# Substitutions in a minibinder against Holliday junction resolvase

The starting design is a helical minibinder of 93 residues, modelled against a Holliday junction resolvase from Eubacteriales. It lies along a helical stretch near the target's N terminus and reaches across to neighbouring strands and a loop.

Target sequence: MGAKSQRKGRSGELELARLLQGYGYDVQPGRAQSYGEVPDLSGLPGVHIECKRNERLNVPEAMAQAVRDAERFQDGAPTVFHRRNRSGWLVTQRLEDWMEISQNLTHKKGELNHERKDYSDHPRPL

Starting binder sequence: SEEEKKEVKKLAEEFLKVLKKEYKKLLKEMGGKLARPLAEVVAFERVEELAEKFAKKNGIDYDDFYAELMEKIASPEVDKEFKKVFEEVDKEL

Co-folded model of the target and the binder:
Amino acid sequence: MGAKSQRKGRSGELELARLLQGYGYDVQPGRAQSYGEVPDLSGLPGVHIECKRNERLNVPEAMAQAVRDAERFQDGAPTVFHRRNRSGWLVTQRLEDWMEISQNLTHKKGELNHERKDYSDHPRPL
Amino acid sequence: SEEEKKEVKKLAEEFLKVLKKEYKKLLKEMGGKLARPLAEVVAFERVEELAEKFAKKNGIDYDDFYAELMEKIASPEVDKEFKKVFEEVDKEL
């Protein structure tokens, strides 16, 4: 991978980490000198983050990489976070992982009645 | 070159002023209807085309400029600045 492509990928990881920090998660990029020895991004519970910041993405290949890296790092369900210039972030995951999340939301809605702070969580879909 | 990297960093600092202004404008428009993380994402999306034009006008590579912007936005100092803007607007609402 060329130096410019690597820097674009690193910058995308920084962007995503910032976004997820905005959602309240302490997501941090891995140290550059530890490349390959730690996950590229960590701090999202139950989720292995595979970040792709490029204009053409091969989704099956990205998912295969995410699966391999999730097995290697044991840090959560393989999940590809990706975007192109001037497009919003998209999240791609395996159907079984998505269904598990969806079912857990239904159960938590039935169990949890605490209100969020009344200031204004009014998210827009990305 | 080191001169080119210095220029990109300087221009990124200049462009952060544009981003912060748009962020403040967006917060006032949306008030308590938009969570802080979405407001930051939407603000960046609103000025992304301008960032591309700004880089072209100044003769710098957009991918390098984008990288500098992301590094600065991720920095603790800039994060603190954006948090202050959020709190200032929230107080006015």

The structures and effects on binding described here are a model's informed guesses, and none has been measured.

Binder helix 2 spans two kinds of surface. At one end, Pro37, Leu38 and Val41 cover a largely nonpolar patch formed by target Leu19, Gly22 and Tyr23. At the other, Glu48, Glu49 and Glu52 face a basic cluster of target Arg53, Arg83 and Arg86. Acidic residues in and just before binder helix 3 pair with target Lys4, Arg7 and Lys8, while Asp79 on helix 4 pairs with target Arg18.

Every substitution is in the binder. Each mutant is built on, and compared with, the best design so far, called the current lead.

## 1. Valine in place of Phe44

Valine in place of Phe44 is predicted to destabilize the complex severely. The phenylalanine, midway along helix 2, only grazes target Glu15 and Arg83, yet the mutant cannot be placed reliably on the target. Such light contacts do not explain the loss, though a small, β-branched side chain may support the helix poorly. The starting design remains the current lead.

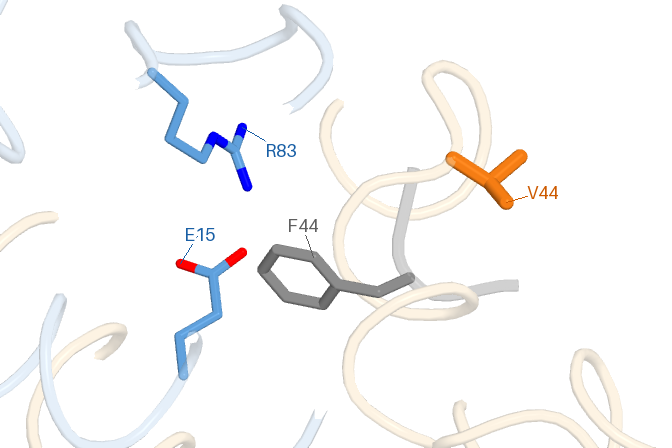
Valine (orange) in place of Phe44 (gray), with the mutant laid onto the earlier pose beside target Glu15 and Arg83 (blue). Only one of the repeated predictions is pictured each time, with dashes for its possible hydrogen bonds; the text goes by what most predictions agree on, which may be fewer bonds.

## 2. Phenylalanine in place of Pro37

Phenylalanine in place of Pro37 is expected to enhance affinity greatly. Where proline rests against target Gly22, the new ring lies against target Leu19 and Tyr23, probably covering the nonpolar patch more fully.

The pose shifts as well. Binder Lys33 and Leu34 take over from Leu38 at target Tyr23, and binder Glu40 leaves its salt bridge with target Arg18 to replace Val41 at target Leu19. This mutant becomes the current lead.

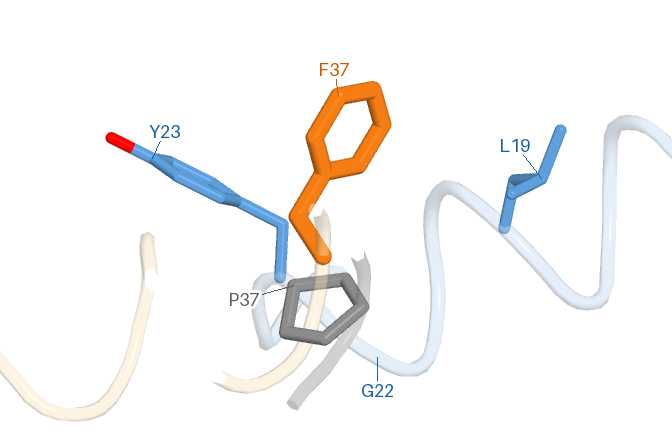
Phenylalanine in place of Pro37, with target Leu19, Gly22 and Tyr23.

## 3. Leucine in place of Phe44, glutamate in place of Asp63

With leucine in place of Phe44 and glutamate in place of Asp63, the predicted effect is strongly negative. In the shifted pose, Phe44 spans target Glu15, Arg18 and Leu19, whereas leucine reaches only Leu19. Glu63 on helix 3 keeps the aspartate's links to target Lys8 and Asn85 and adds a salt bridge to target Arg53. Losing the broad ring seems the likelier cause, but the substitutions are not separated.

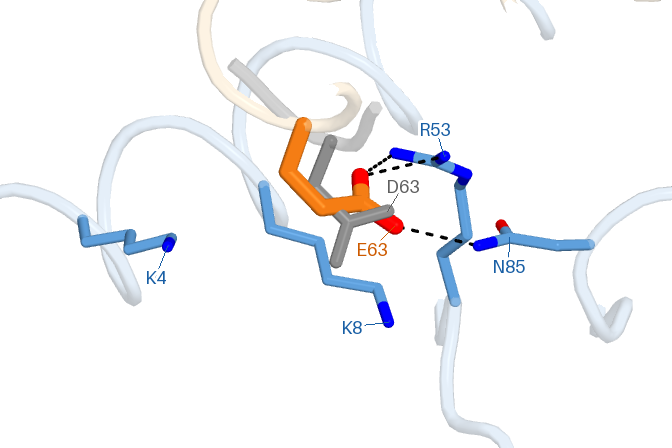
Glutamate in place of Asp63, with target Lys4, Lys8, Arg53 and Asn85.

## 4. Tyrosine in place of Phe37, valine in place of Ile73

Tyrosine in place of Phe37, together with valine in place of Ile73, is expected to hurt. Tyrosine keeps the ring's contacts and adds a hydrogen bond to target His122, and residue 73 on helix 3 retains its backbone hydrogen bond to target Arg18. Binder Leu34 slips off target Tyr23, but the contacts offer little explanation. Stripping water from the hydroxyl or weakening helix 3 could each carry a cost.

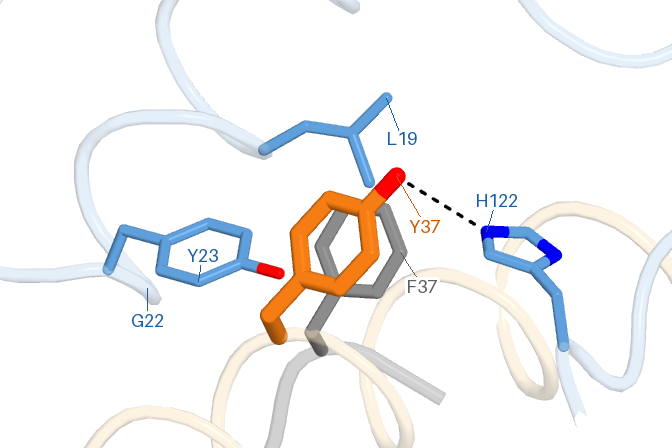
Tyrosine in place of Phe37, with target Leu19, Gly22, Tyr23 and His122.

## 5. Isoleucine in place of Phe37, tyrosine in place of Phe82

Putting isoleucine in place of Phe37 and tyrosine in place of Phe82 is expected to reduce affinity sharply. Isoleucine keeps target Tyr23 but loses Leu19. On helix 4, either ring at 82 meets target Arg18, although binder Asp79 no longer lies snugly against that arginine. A β-branched residue may fit poorly at 37, or the hydroxyl may be unwelcome at 82.

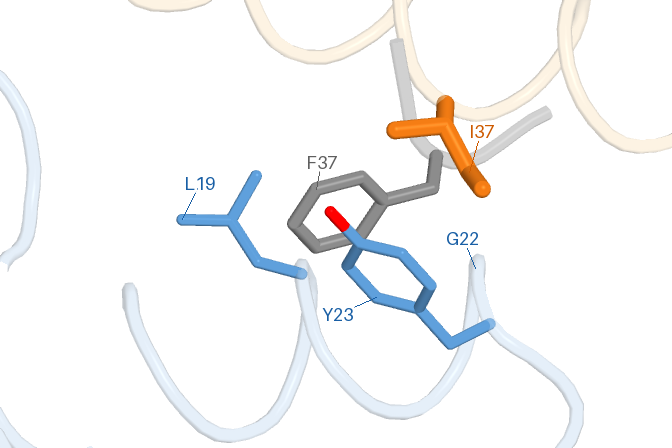
Isoleucine in place of Phe37, with target Leu19, Gly22 and Tyr23.

## 6. Phenylalanine in place of Tyr62, tyrosine in place of Asp79

The predicted effect of phenylalanine in place of Tyr62 and tyrosine in place of Asp79 is positive. Residue 62 on helix 3 touches target Asn85 with or without its hydroxyl. Tyr79 gives up the salt bridge to target Arg18 but still lies against it. Arginine's flat guanidinium group and aliphatic stem both suit an aromatic neighbour, which may explain the gain, though either substitution could contribute. Both pass into the current lead.

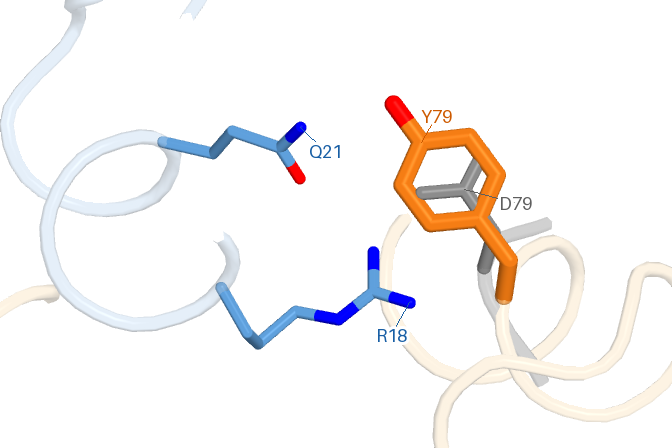
Tyrosine in place of Asp79, with target Arg18 and Gln21.

## 7. Phenylalanine in place of Leu26, threonine in place of Glu40

Phenylalanine in place of Leu26 and threonine in place of Glu40 leave predicted affinity essentially unchanged. Residue 26 on helix 1 makes no lasting target contact in either form. Threonine meets target Arg18 and Leu19 as glutamate does, suggesting that the charge at 40 is dispensable. Neither substitution is kept.

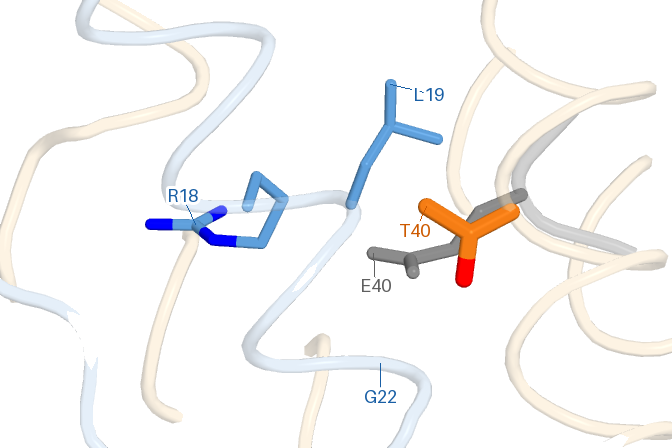
Threonine in place of Glu40, with target Arg18, Leu19 and Gly22.

## 8. Tyrosine in place of Glu49, glutamine in place of Ile73

Tyrosine in place of Glu49 with glutamine in place of Ile73 is expected to hurt badly. In the current lead, Glu49 leans against target Arg86, and the backbone of Ile73 hydrogen-bonds to target Arg18. The mutant has no dependable placement, so its contacts cannot be read. It may miss an acid near the basic cluster, a hydrophobic side chain supporting helix 3, or both.

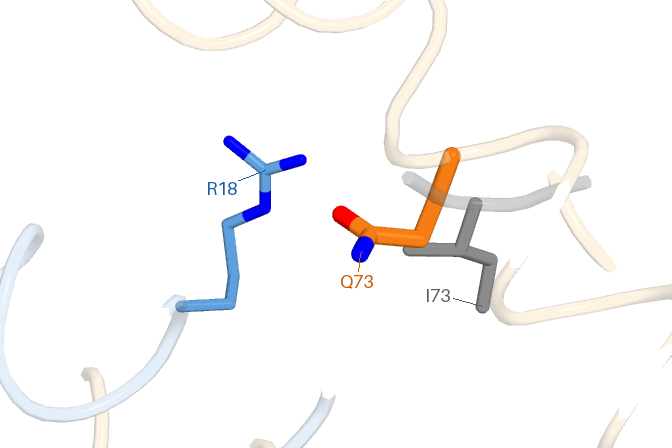
Glutamine in place of Ile73, with the mutant laid onto the earlier pose beside target Arg18.

## 9. Methionine in place of Phe44, glutamine in place of Tyr79

The mutant with methionine in place of Phe44 and glutamine in place of Tyr79 is predicted to destabilize the complex. Methionine holds target Glu15 and Arg18 but misses Leu19, while glutamine trades the ring's contact with target Arg18 for a hydrogen bond. Binder Glu40 regains its salt bridge to that arginine, but helix 2 loses contacts at target Gly22 and Tyr23. The polar gains apparently fail to repay the lost packing.

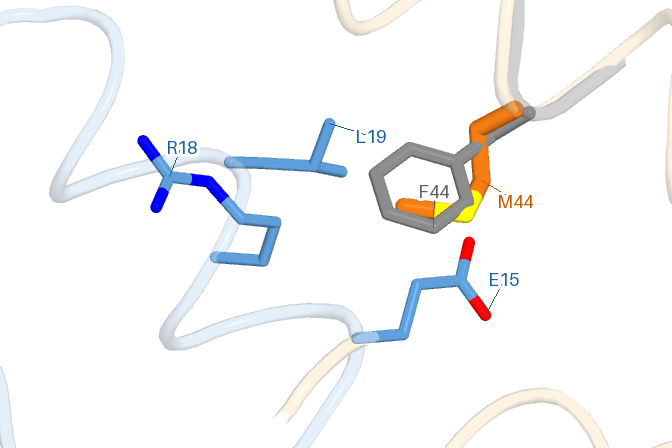
Methionine in place of Phe44, with target Glu15, Arg18 and Leu19.

## 10. Aspartate in place of Glu40, alanine in place of Val41

For aspartate in place of Glu40 and alanine in place of Val41, the predicted effect is negative. Aspartate forms a salt bridge with target Arg18 instead of lying across Arg18 and Leu19, and binder Ile73 loses its backbone bond to that arginine. Residue 41 only brushes target Leu19 either way. The rearrangement, or aspartate's low helix propensity, may outweigh the new charge pair.

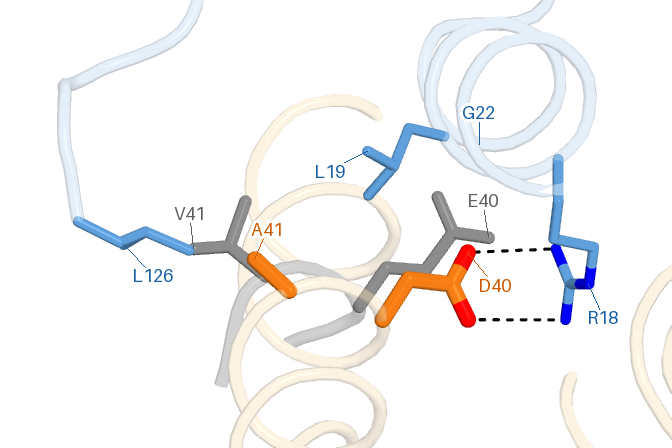
Aspartate in place of Glu40 and alanine in place of Val41, with target Arg18, Leu19, Gly22 and Leu126.

## 11. Threonine in place of Phe37, glutamine in place of Tyr79

Threonine in place of Phe37 plus glutamine in place of Tyr79 is expected to reduce affinity greatly. Threonine keeps target Tyr23 and hydrogen-bonds to the backbone of target Gly22, but both it and binder Glu40 lose target Leu19. Gln79 again swaps ring contact for a hydrogen bond to target Arg18. Mutant 9 shares that glutamine and suffers less, which suggests that a small polar residue serves the nonpolar patch poorly.

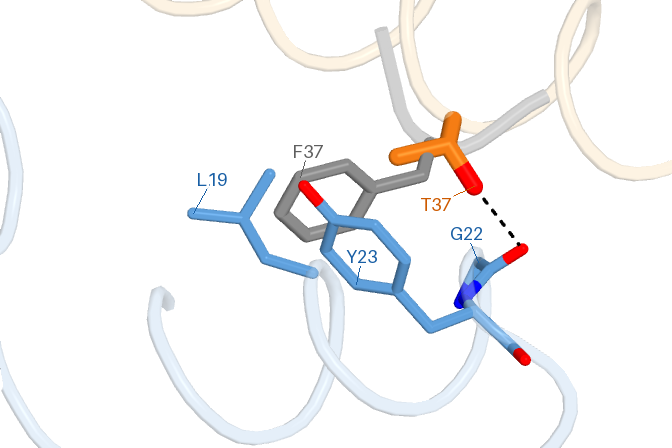
Threonine in place of Phe37, with target Leu19, Gly22 and Tyr23.

## 12. Methionine in place of Phe37

Methionine in place of Phe37 is predicted to be about neutral. It keeps target Tyr23 and loses Leu19, with no contacts changing elsewhere. Neither a ring nor direct contact with that leucine therefore seems essential at 37, where a long, flexible hydrophobic chain does comparably well. The current lead retains phenylalanine.

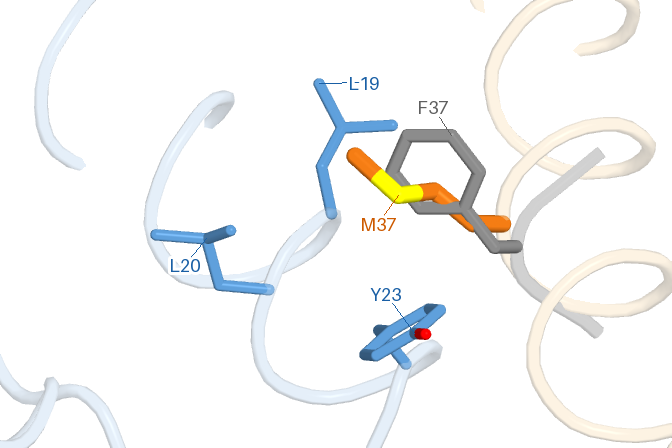
Methionine in place of Phe37, with target Leu19, Leu20 and Tyr23.

## 13. Alanine in place of Glu40, isoleucine in place of Met70

Alanine in place of Glu40 and isoleucine in place of Met70 are together predicted to stabilize the complex. Alanine withdraws from target Arg18 and just skims Leu19, while isoleucine on helix 3 meets target Ser11 and Glu15 as methionine does.

Elsewhere, binder Glu48 gains a salt bridge to target Arg53, binder Glu71 replaces Asp64 as the partner of target Arg7, and binder Tyr79 reaches target Gln21. Binder Tyr66 loses its hydrogen bond to target Glu15 and its packing against Arg53. The helices may settle more favourably overall, though neither substitution can be credited alone. This mutant becomes the current lead.

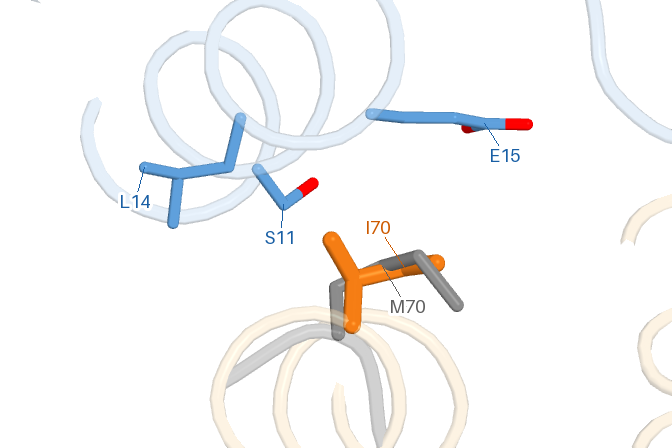
Isoleucine in place of Met70, with target Ser11, Leu14 and Glu15.

## 14. Aspartate in place of Glu48, leucine in place of Ala74

Aspartate in place of Glu48 with leucine in place of Ala74 has a large negative predicted effect. Glu48 bridges target Arg53 and Arg83 and hydrogen-bonds to the backbone of target Arg86, while Ala74 on helix 3 sits against target Leu14. No trustworthy arrangement emerges for the mutant. Aspartate, a methylene shorter, may fall short of those partners, and leucine may crowd its site.

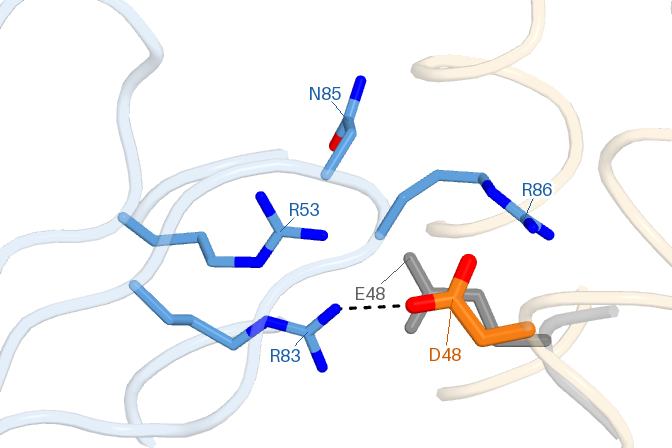
Aspartate in place of Glu48, with target Arg53, Arg83, Asn85 and Arg86.

## 15. Threonine in place of Asp64, leucine in place of Ala74

Combining threonine in place of Asp64 with leucine in place of Ala74 is expected to reduce affinity. Residue 64 stays at the fringe of target Lys4 and Arg7. Leu74 reaches target Arg18 as well as Leu14, but binder Tyr79 and Phe82 lose target Gln21 and Gly22, respectively, as though the bulk nudges helix 4 aside. The loss is milder than in mutant 14, suggesting that Asp48 adds harm there.

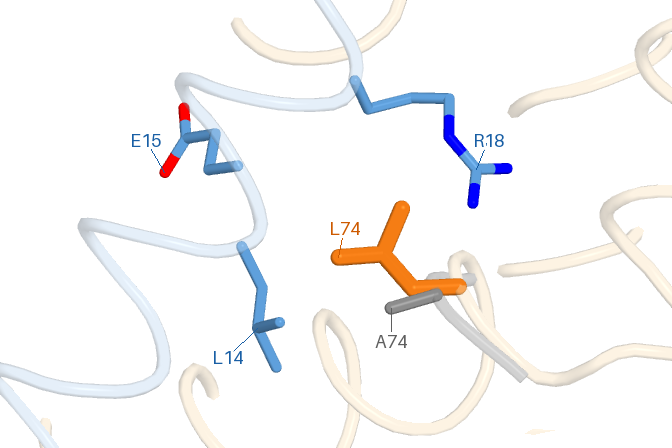
Leucine in place of Ala74, with target Leu14, Glu15 and Arg18.

## 16. Arginine in place of Lys33, tyrosine in place of Glu48

Arginine in place of Lys33 and tyrosine in place of Glu48 are predicted to destabilize the complex greatly. Either basic residue at 33 lies against target Tyr23. Tyr48 touches target Arg83, Asn85 and Arg86 and keeps the bond to the Arg86 backbone, but it cannot form glutamate's salt bridges. Binder Glu49 and Glu52 also lose their packing against target Arg86. The missing charge is the likeliest cause, and the current lead stands.

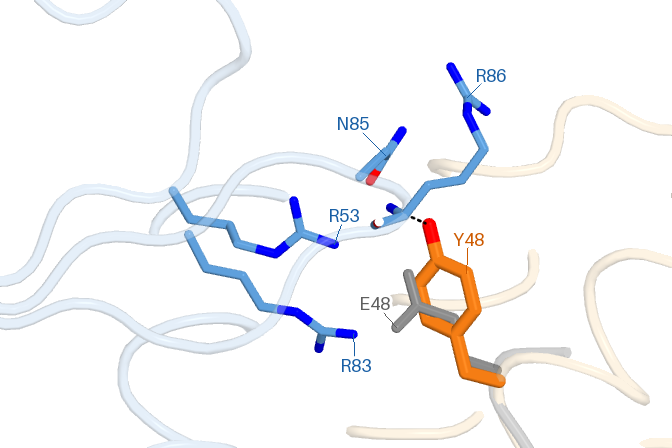
Tyrosine in place of Glu48, with target Arg53, Arg83, Asn85 and Arg86.

## What this target wants from a binder

The best design is mutant 13, which differs from the start by Phe37, Ala40, Phe62, Ile70 and Tyr79. Its interface is modelled with confidence, and it is predicted to bind far better than the starting design.

Final binder sequence: SEEEKKEVKKLAEEFLKVLKKEYKKLLKEMGGKLARFLAAVVAFERVEELAEKFAKKNGIDFDDFYAELIEKIASPEVYKEFKKVFEEVDKEL

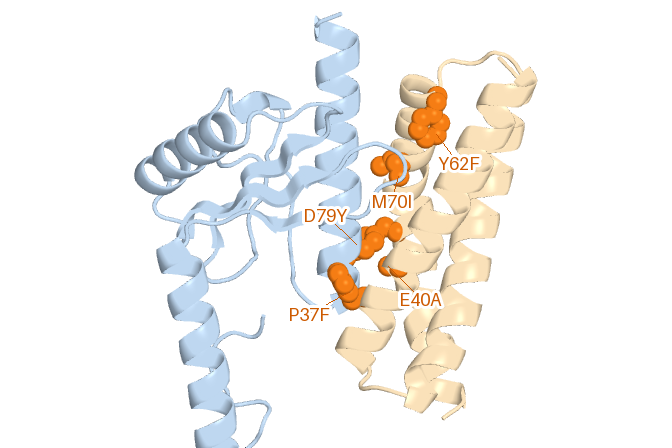
The whole final complex, with the target pale blue, the binder pale orange and the side chains that differ from the start as orange spheres.

The predictions favor a large hydrophobic residue at binder position 37, either phenylalanine or methionine, against target Tyr23. They also favor phenylalanine at 44, across target Glu15, Arg18 and Leu19. Single substitutions support both preferences.

Paired substitutions give less certain guidance. They favor glutamate at 48, with the charge and reach to engage target Arg53 and Arg83, and tyrosine at 79 and phenylalanine at 82 around target Arg18. Small alanine suits position 74 beside target Leu14, while alanine at 40 and isoleucine at 70 do well together, as does phenylalanine at 62 alongside Tyr79.

The predictions argue against proline or β-branched residues at 37, smaller side chains at 44, a shortened or uncharged residue at 48, and bulk at 74. Both mutants that replace Ile73 also fare worse. An extra hydrogen bond or salt bridge is no assurance of better predicted binding, particularly when it comes at the expense of hydrophobic packing along the target helix.